# Editing a minibinder against a NUDIX hydrolase

A glutamate sits on a loop of this NUDIX hydrolase from Thermomonosporaceae, placing a negative charge beside strands that display valines and leucines. A helical minibinder of 86 residues is modelled against this mixed surface.

Target sequence: MGDPCNHAVVGVLAVWEGRYLTGLRAKTPVAVAPCAGHVDELATRIPTGAHEEEPAFRAAGVRELEEETGLRVRDRDLSLVLNRLGGDRCHRKAGSIDGENWHHWLVFTTLFTGPQPPKVRSNGELHDLTWRTPRELADLRNLEPIWREFLRELRII

Starting binder: GEELIEEDFDELLALLEELYDEIEARARRRGSDEAAEAAAADIALLIVLLQRGRDNPSPSSREQHLENVYRNLEKILEDARRRRRQ

Folding the sequences together gives this model.
Amino acid sequence: MGDPCNHAVVGVLAVWEGRYLTGLRAKTPVAVAPCAGHVDELATRIPTGAHEEEPAFRAAGVRELEEETGLRVRDRDLSLVLNRLGGDRCHRKAGSIDGENWHHWLVFTTLFTGPQPPKVRSNGELHDLTWRTPRELADLRNLEPIWREFLRELRII
Amino acid sequence: GEELIEEDFDELLALLEELYDEIEARARRRGSDEAAEAAAADIALLIVLLQRGRDNPSPSSREQHLENVYRNLEKILEDARRRRRQ
């Protein structure tokens, strides 16, 4: 029995030379997406996006990035770029008990430099990790819809 | 490094936009220039970070965000210097 959905989700855009780390999600929704996961560090209740909540989202971002991709960063290496509601589906029981599919999202970026991309290693939650350009992301037919919204809002695609 | 202050957002954004345009124009004139393309892509990301951080209502969060942009810029410049030495 997995943890219930607390409606708090962090996303992390790992970036190397204009390329964004993405993979195929193993669970619902099955689609290509960057690293993301529930903010179990925020113990309760409906998230509001208040600044007092940001440390929990940031800690979850560091944890999820390492777990899903093997990339290790410090919490200060994450830059917040989005704080908003998303009407997206949840793998943790097809959404909340009363049928509402939504999360409050905080999305961070982290930049890697150097002539070679950093090494990555999947833990099976995000298959086929690939560094994709904005054009490649825009052309994907199976990019997760909420991430298409986010990437457009950030003007990445 | 120098202490970052909130009111520098607009100045830094303008500087990065000019830098982006110069690097992109140089890459276009030379055809294929991977180092210039990489730098332009990284600068484009910093522009996104500044735009998103400028509107954060928390002054301390804005300051941290500006510090992050400067730290990332240092990484970009160091990488560029390293590539020239190769």

All structures and outcomes here are computed rather than measured, so real binding may differ.

At the start, binder helix 2 lays L45 and L49 on the strands, while helix 3 brings D79 and R83 close to the glutamate, target E17. Each round edits the incumbent, the best binder so far, and is judged against it.

## Round 1: R52T

R52T, in helix 2, is predicted to weaken binding greatly. The arginine lies against target V81 and L154, hydrogen-bonds to the V81 backbone and forms a salt bridge with E153. Threonine only grazes target L80 and V81, and binder L45 and L49 each lose a strand contact. Its branched, polar side chain may suit this spot poorly.

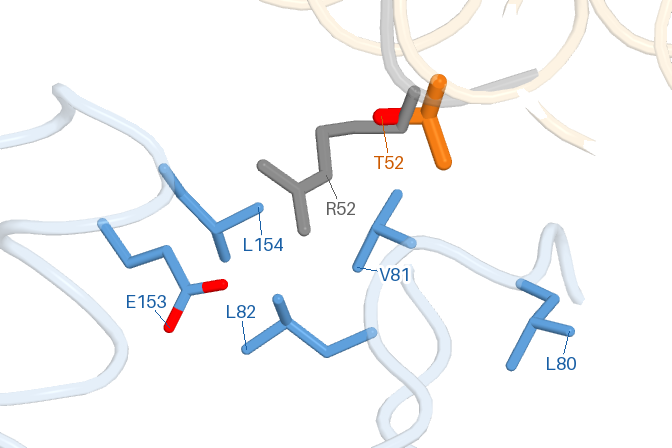
R52T near target V81, E153 and L154, with the old side chain gray, the new one orange and target residues blue. The close-ups each come from a single predicted structure, whose polar contacts are dashed; the text goes by what most predictions agree on, which may be fewer bonds.

## Round 2: L45I

The model expects L45I to weaken binding sharply. Leucine rests on target V15 and L111; with isoleucine, the binder cannot be placed reliably. The two are equal in size, so branching closer to the backbone may be what spoils the fit.

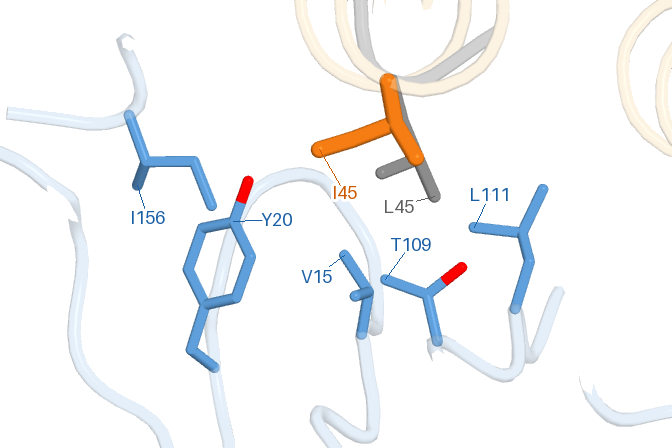
L45I with target V15, T109 and L111.

## Round 3: N68K and R71E

Together, N68K and R71E in helix 3 are predicted to weaken binding severely. N68 hydrogen-bonds to target S79 and the L78 backbone, whereas lysine engages target D77 and the R76 backbone. Binder R71 had bonded to that same backbone, and glutamate finds no lasting partner. The new salt bridge apparently cannot repay these losses.

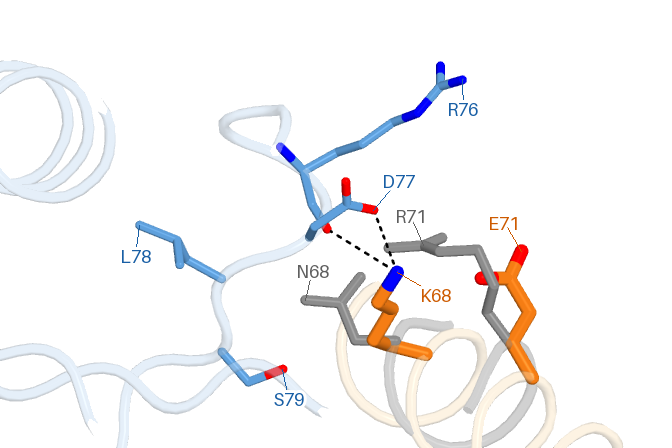
N68K and R71E beside target R76, D77, L78 and S79.

## Round 4: R83T

R83T, late in helix 3, is predicted to weaken binding substantially. Arginine pairs with target E17 and hydrogen-bonds to the G114 backbone. Threonine, short and uncharged, keeps neither link, suggesting that reach or positive charge matters here.

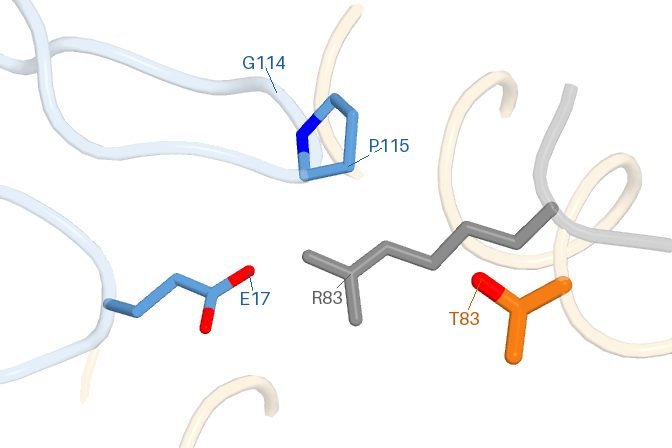
R83T near target E17, G114 and P115.

## Round 5: R83K

R83K leaves predicted binding about the same, and the incumbent stays. Lysine retains the salt bridge to target E17 but drops the bond to G114. Set beside threonine, this implies that a long, positive side chain is enough.

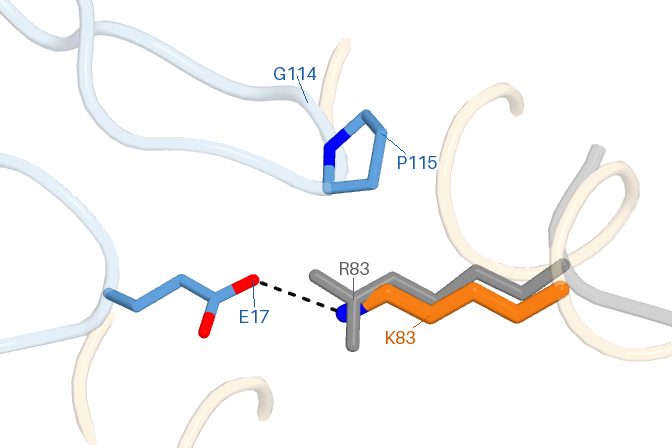
R83K near target E17, G114 and P115.

## Round 6: R71L

R71L is expected to weaken binding. Leucine removes a positive charge from beside target R74 and R76, but it cannot hydrogen-bond to the R76 backbone. Binder N68 also loses its bond to target L78. Those bonds may be worth more than the relief from repulsion.

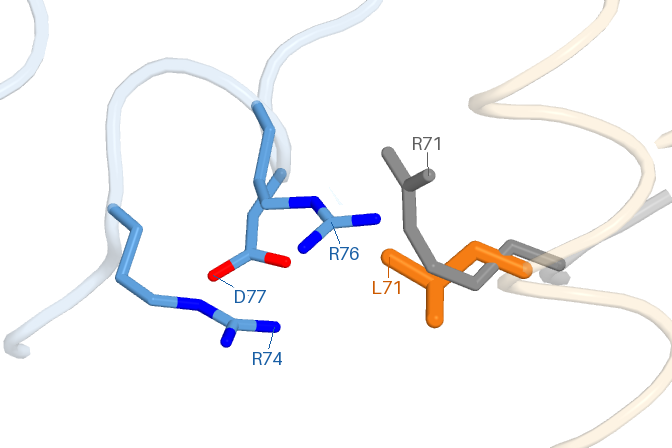
R71L with target R74, R76 and D77.

## Round 7: D42I and R71K

Combining D42I with R71K is predicted to weaken binding. Position 42, in helix 2, only brushes the target before and after, while lysine at 71 loses the backbone bond to target R76. The binder shifts, taking its L45 off target V15 and L111. Either edit could be responsible.

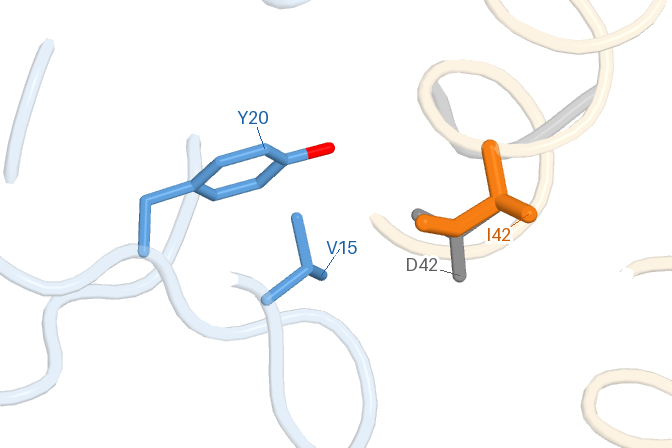
D42I near target V15 and Y20, with the old binder laid onto the new pose.

## Round 8: N68I and D79T

With N68I and D79T, modelled binding weakens. Isoleucine leans on target R76 but gives up asparagine's two hydrogen bonds. Threonine removes a negative charge near target E17, along with aspartate's close fit to T113 and G114. Lost polar contacts plausibly contribute.

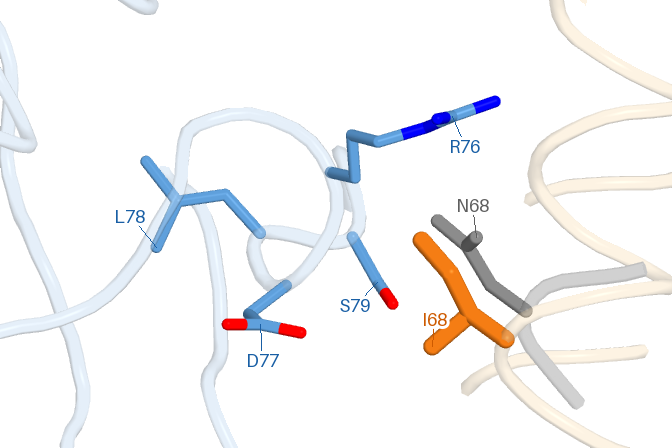
N68I beside target R76, L78 and S79.

## Round 9: R52L and R83E

R52L plus R83E is predicted to weaken binding drastically. No dependable pose emerges, so new contacts cannot be read. Both arginines had paired with target glutamates, and E83 might repel target E17.

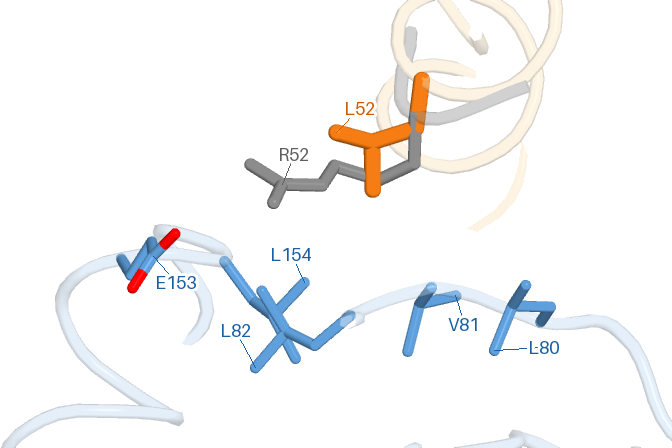
R52L with target V81, E153 and L154.

## Round 10: R52L and H65D

Pairing R52L with H65D is expected to weaken binding greatly. Leucine keeps only the packing against target V81. In helix 3, aspartate loses histidine's contact with target S79, and binder L49 leaves target T109. The cost cannot be divided between the edits.

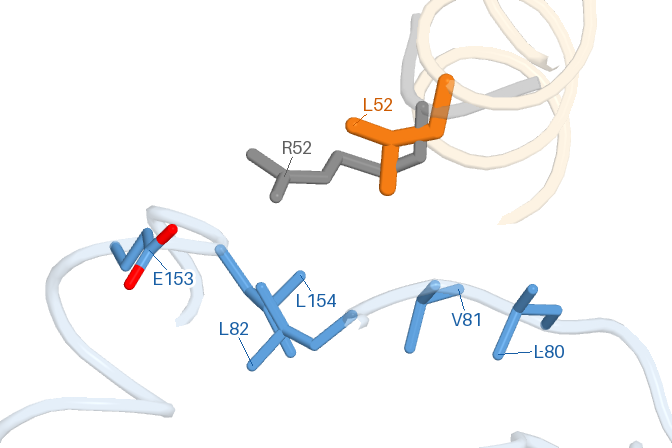
R52L near target L80, V81 and L154.

## Round 11: R52A and D79R

R52A with D79R makes little difference to predicted binding, so neither is kept. Alanine still meets target V81, and R79 replaces repulsion from target E17 with a salt bridge. However, binder N68 and R71 lose their backbone bonds to the target. Gains and losses may be cancelling.

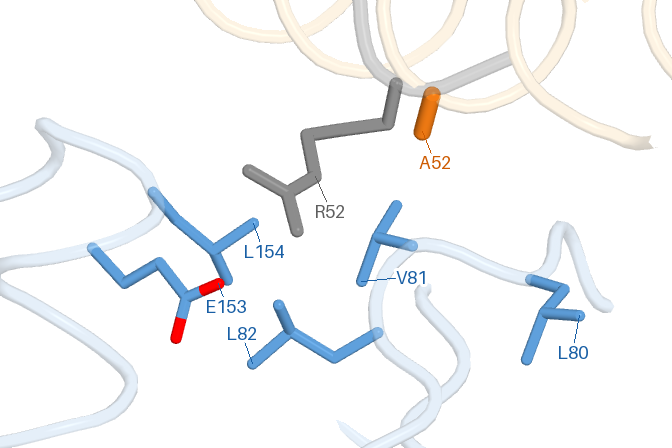
R52A with target V81, E153 and L154.

## Round 12: A41N and D79P

A41N and D79P are predicted to weaken binding sharply. Asparagine, in helix 2, settles against target G18, but proline gives up the hold on target G114 and only skims T113. Proline also lacks a backbone amide hydrogen and may disturb helix 3.

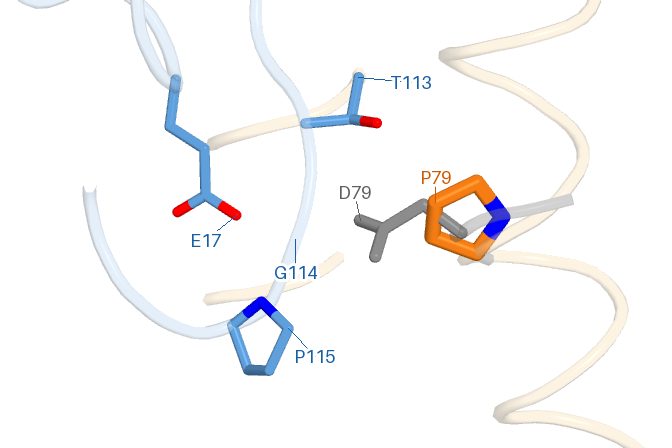
D79P beside target E17, T113 and G114.

## Round 13: R52A

Alone, R52A is predicted to strengthen binding, and it enters the incumbent. Alanine keeps contact with target V81 while binder V48 gains target L154, although binder L49 and H65 loosen from the strands.

Arginine's salt bridge is evidently dispensable. Since threonine and both leucine-containing designs fared poorly, a small, helix-friendly residue may let its neighbours settle best. The result also suggests that D79R offset this gain in round 11.

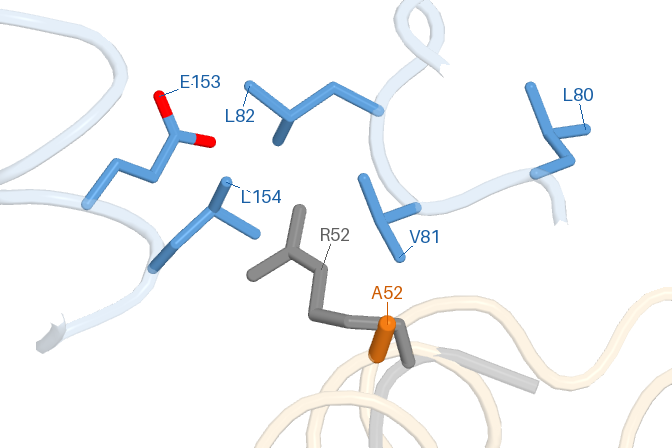
R52A near target L80, V81 and L154.

## Round 14: A38V and N72L

Adding A38V and N72L is predicted to strengthen binding, and both are carried forward. Valine in helix 2 still lies against target E17, and leucine in helix 3 against target L111, probably a better partner for leucine than for polar asparagine.

The pose shifts: binder E34 pairs with target R19 and binder V48 reaches target V81, while binder L45 leaves target L111. Neither edit can be credited alone.

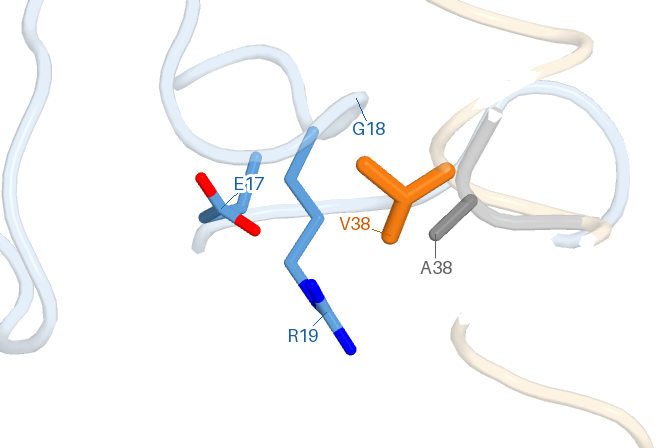
A38V near target E17, G18 and R19, with the old binder laid onto the new pose.

## Round 15: H65N and D79R

H65N with D79R is expected to weaken binding severely. Position 65 stays at the fringe of target S79 and L80. R79 forms a salt bridge with target E17, but binder V38 loses that glutamate and binder N68 loses its bond to the target R76 backbone.

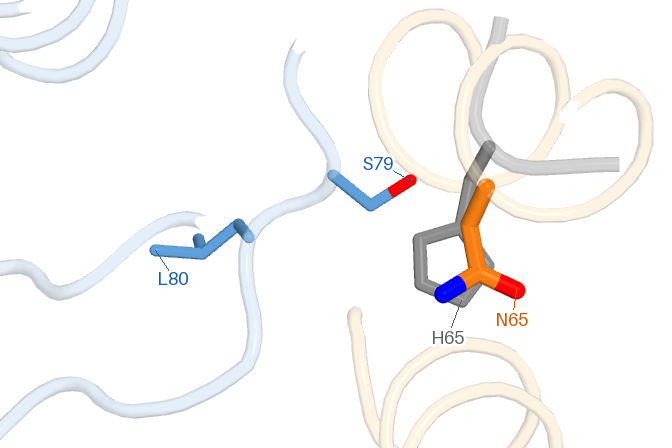
H65N beside target S79 and L80.

## Round 16: D79R

By itself, D79R is predicted to weaken binding greatly. Arginine again pairs with target E17, while binder V38 and K75 both lose their contacts with it. The newcomer seems to compete for a residue that is already well served, which could also account for round 15.

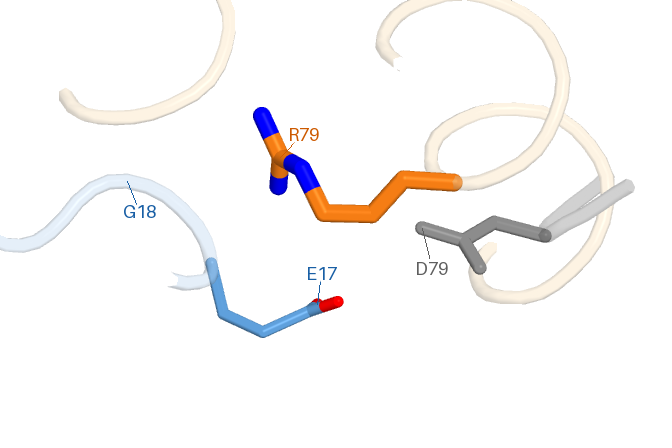
D79R with target E17 and G18.

## Round 17: V38A and E63R

The model expects V38A with E63R to weaken binding substantially. Alanine still touches target E17, but the pose shifts and contacts gained in round 14 disappear, including those with target R19 and V81. Position 63, in helix 3, has no lasting target contact either way. That points toward the loss of valine, without proving it.

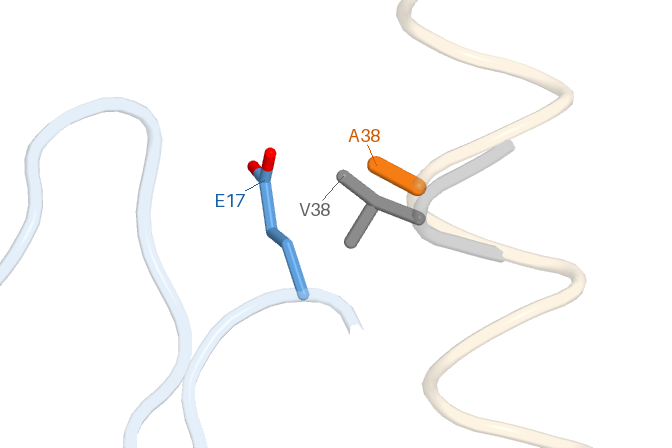
V38A beside target E17, with the old binder laid onto the new pose.

## Round 18: A41R and K75Y

A41R and K75Y are predicted to weaken binding drastically. In the incumbent, A41 fits against target G18 and P134, while K75 pairs with target E17 and rests on T113. The edited binder has no reliable placement, so crowding at 41 and lost charge at 75 remain guesses.

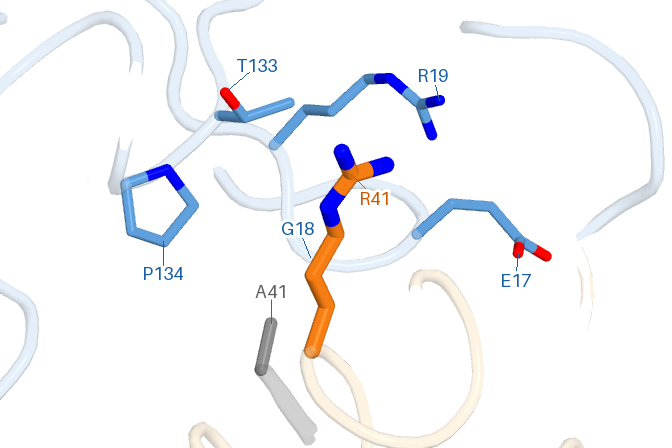
A41R near target E17, G18 and P134.

## The final design: A38V, R52A and N72L

The round 14 design is the best overall. It is predicted to bind far more strongly than the start, with a confidently modelled interface.

Final binder: GEELIEEDFDELLALLEELYDEIEARARRRGSDEAAEVAAADIALLIVLLQAGRDNPSPSSREQHLENVYRLLEKILEDARRRRRQ

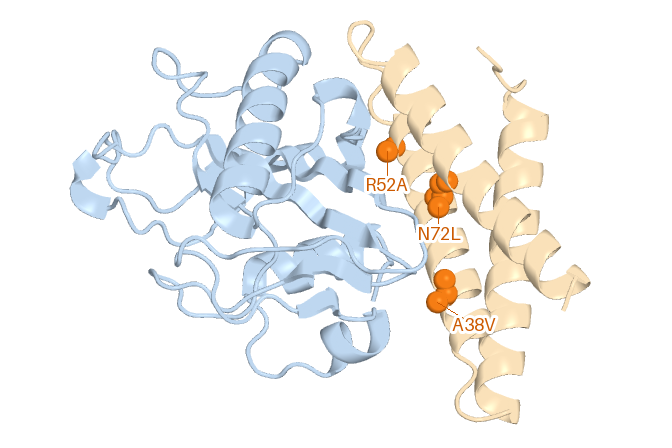
The final complex, with the target pale blue, the binder pale orange and the side chains from A38V, R52A and N72L as orange spheres.

## What this target wants

The predictions favor nonpolar side chains of well-matched shape over the target's strands: binder L45 on target V15 and T109, V48 and a small A52 on target V81, and L72 on target L111. At the glutamate loop, they favor compact V38 and A41 on the binder, with K75 supplying a positive partner for target E17.

Around this core, they favor keeping binder N68 and R71 for hydrogen bonds, while binder E34 and E67 pair with target R19 and R76. In the starting pose, position 83 prefers arginine or lysine to threonine.

They disfavor isoleucine at 45, threonine at 52 and arginine at 79, as well as the tested combinations with leucine at 52, proline at 79 or larger residues at 41. An added salt bridge appears to be a poor trade here when it displaces existing contacts.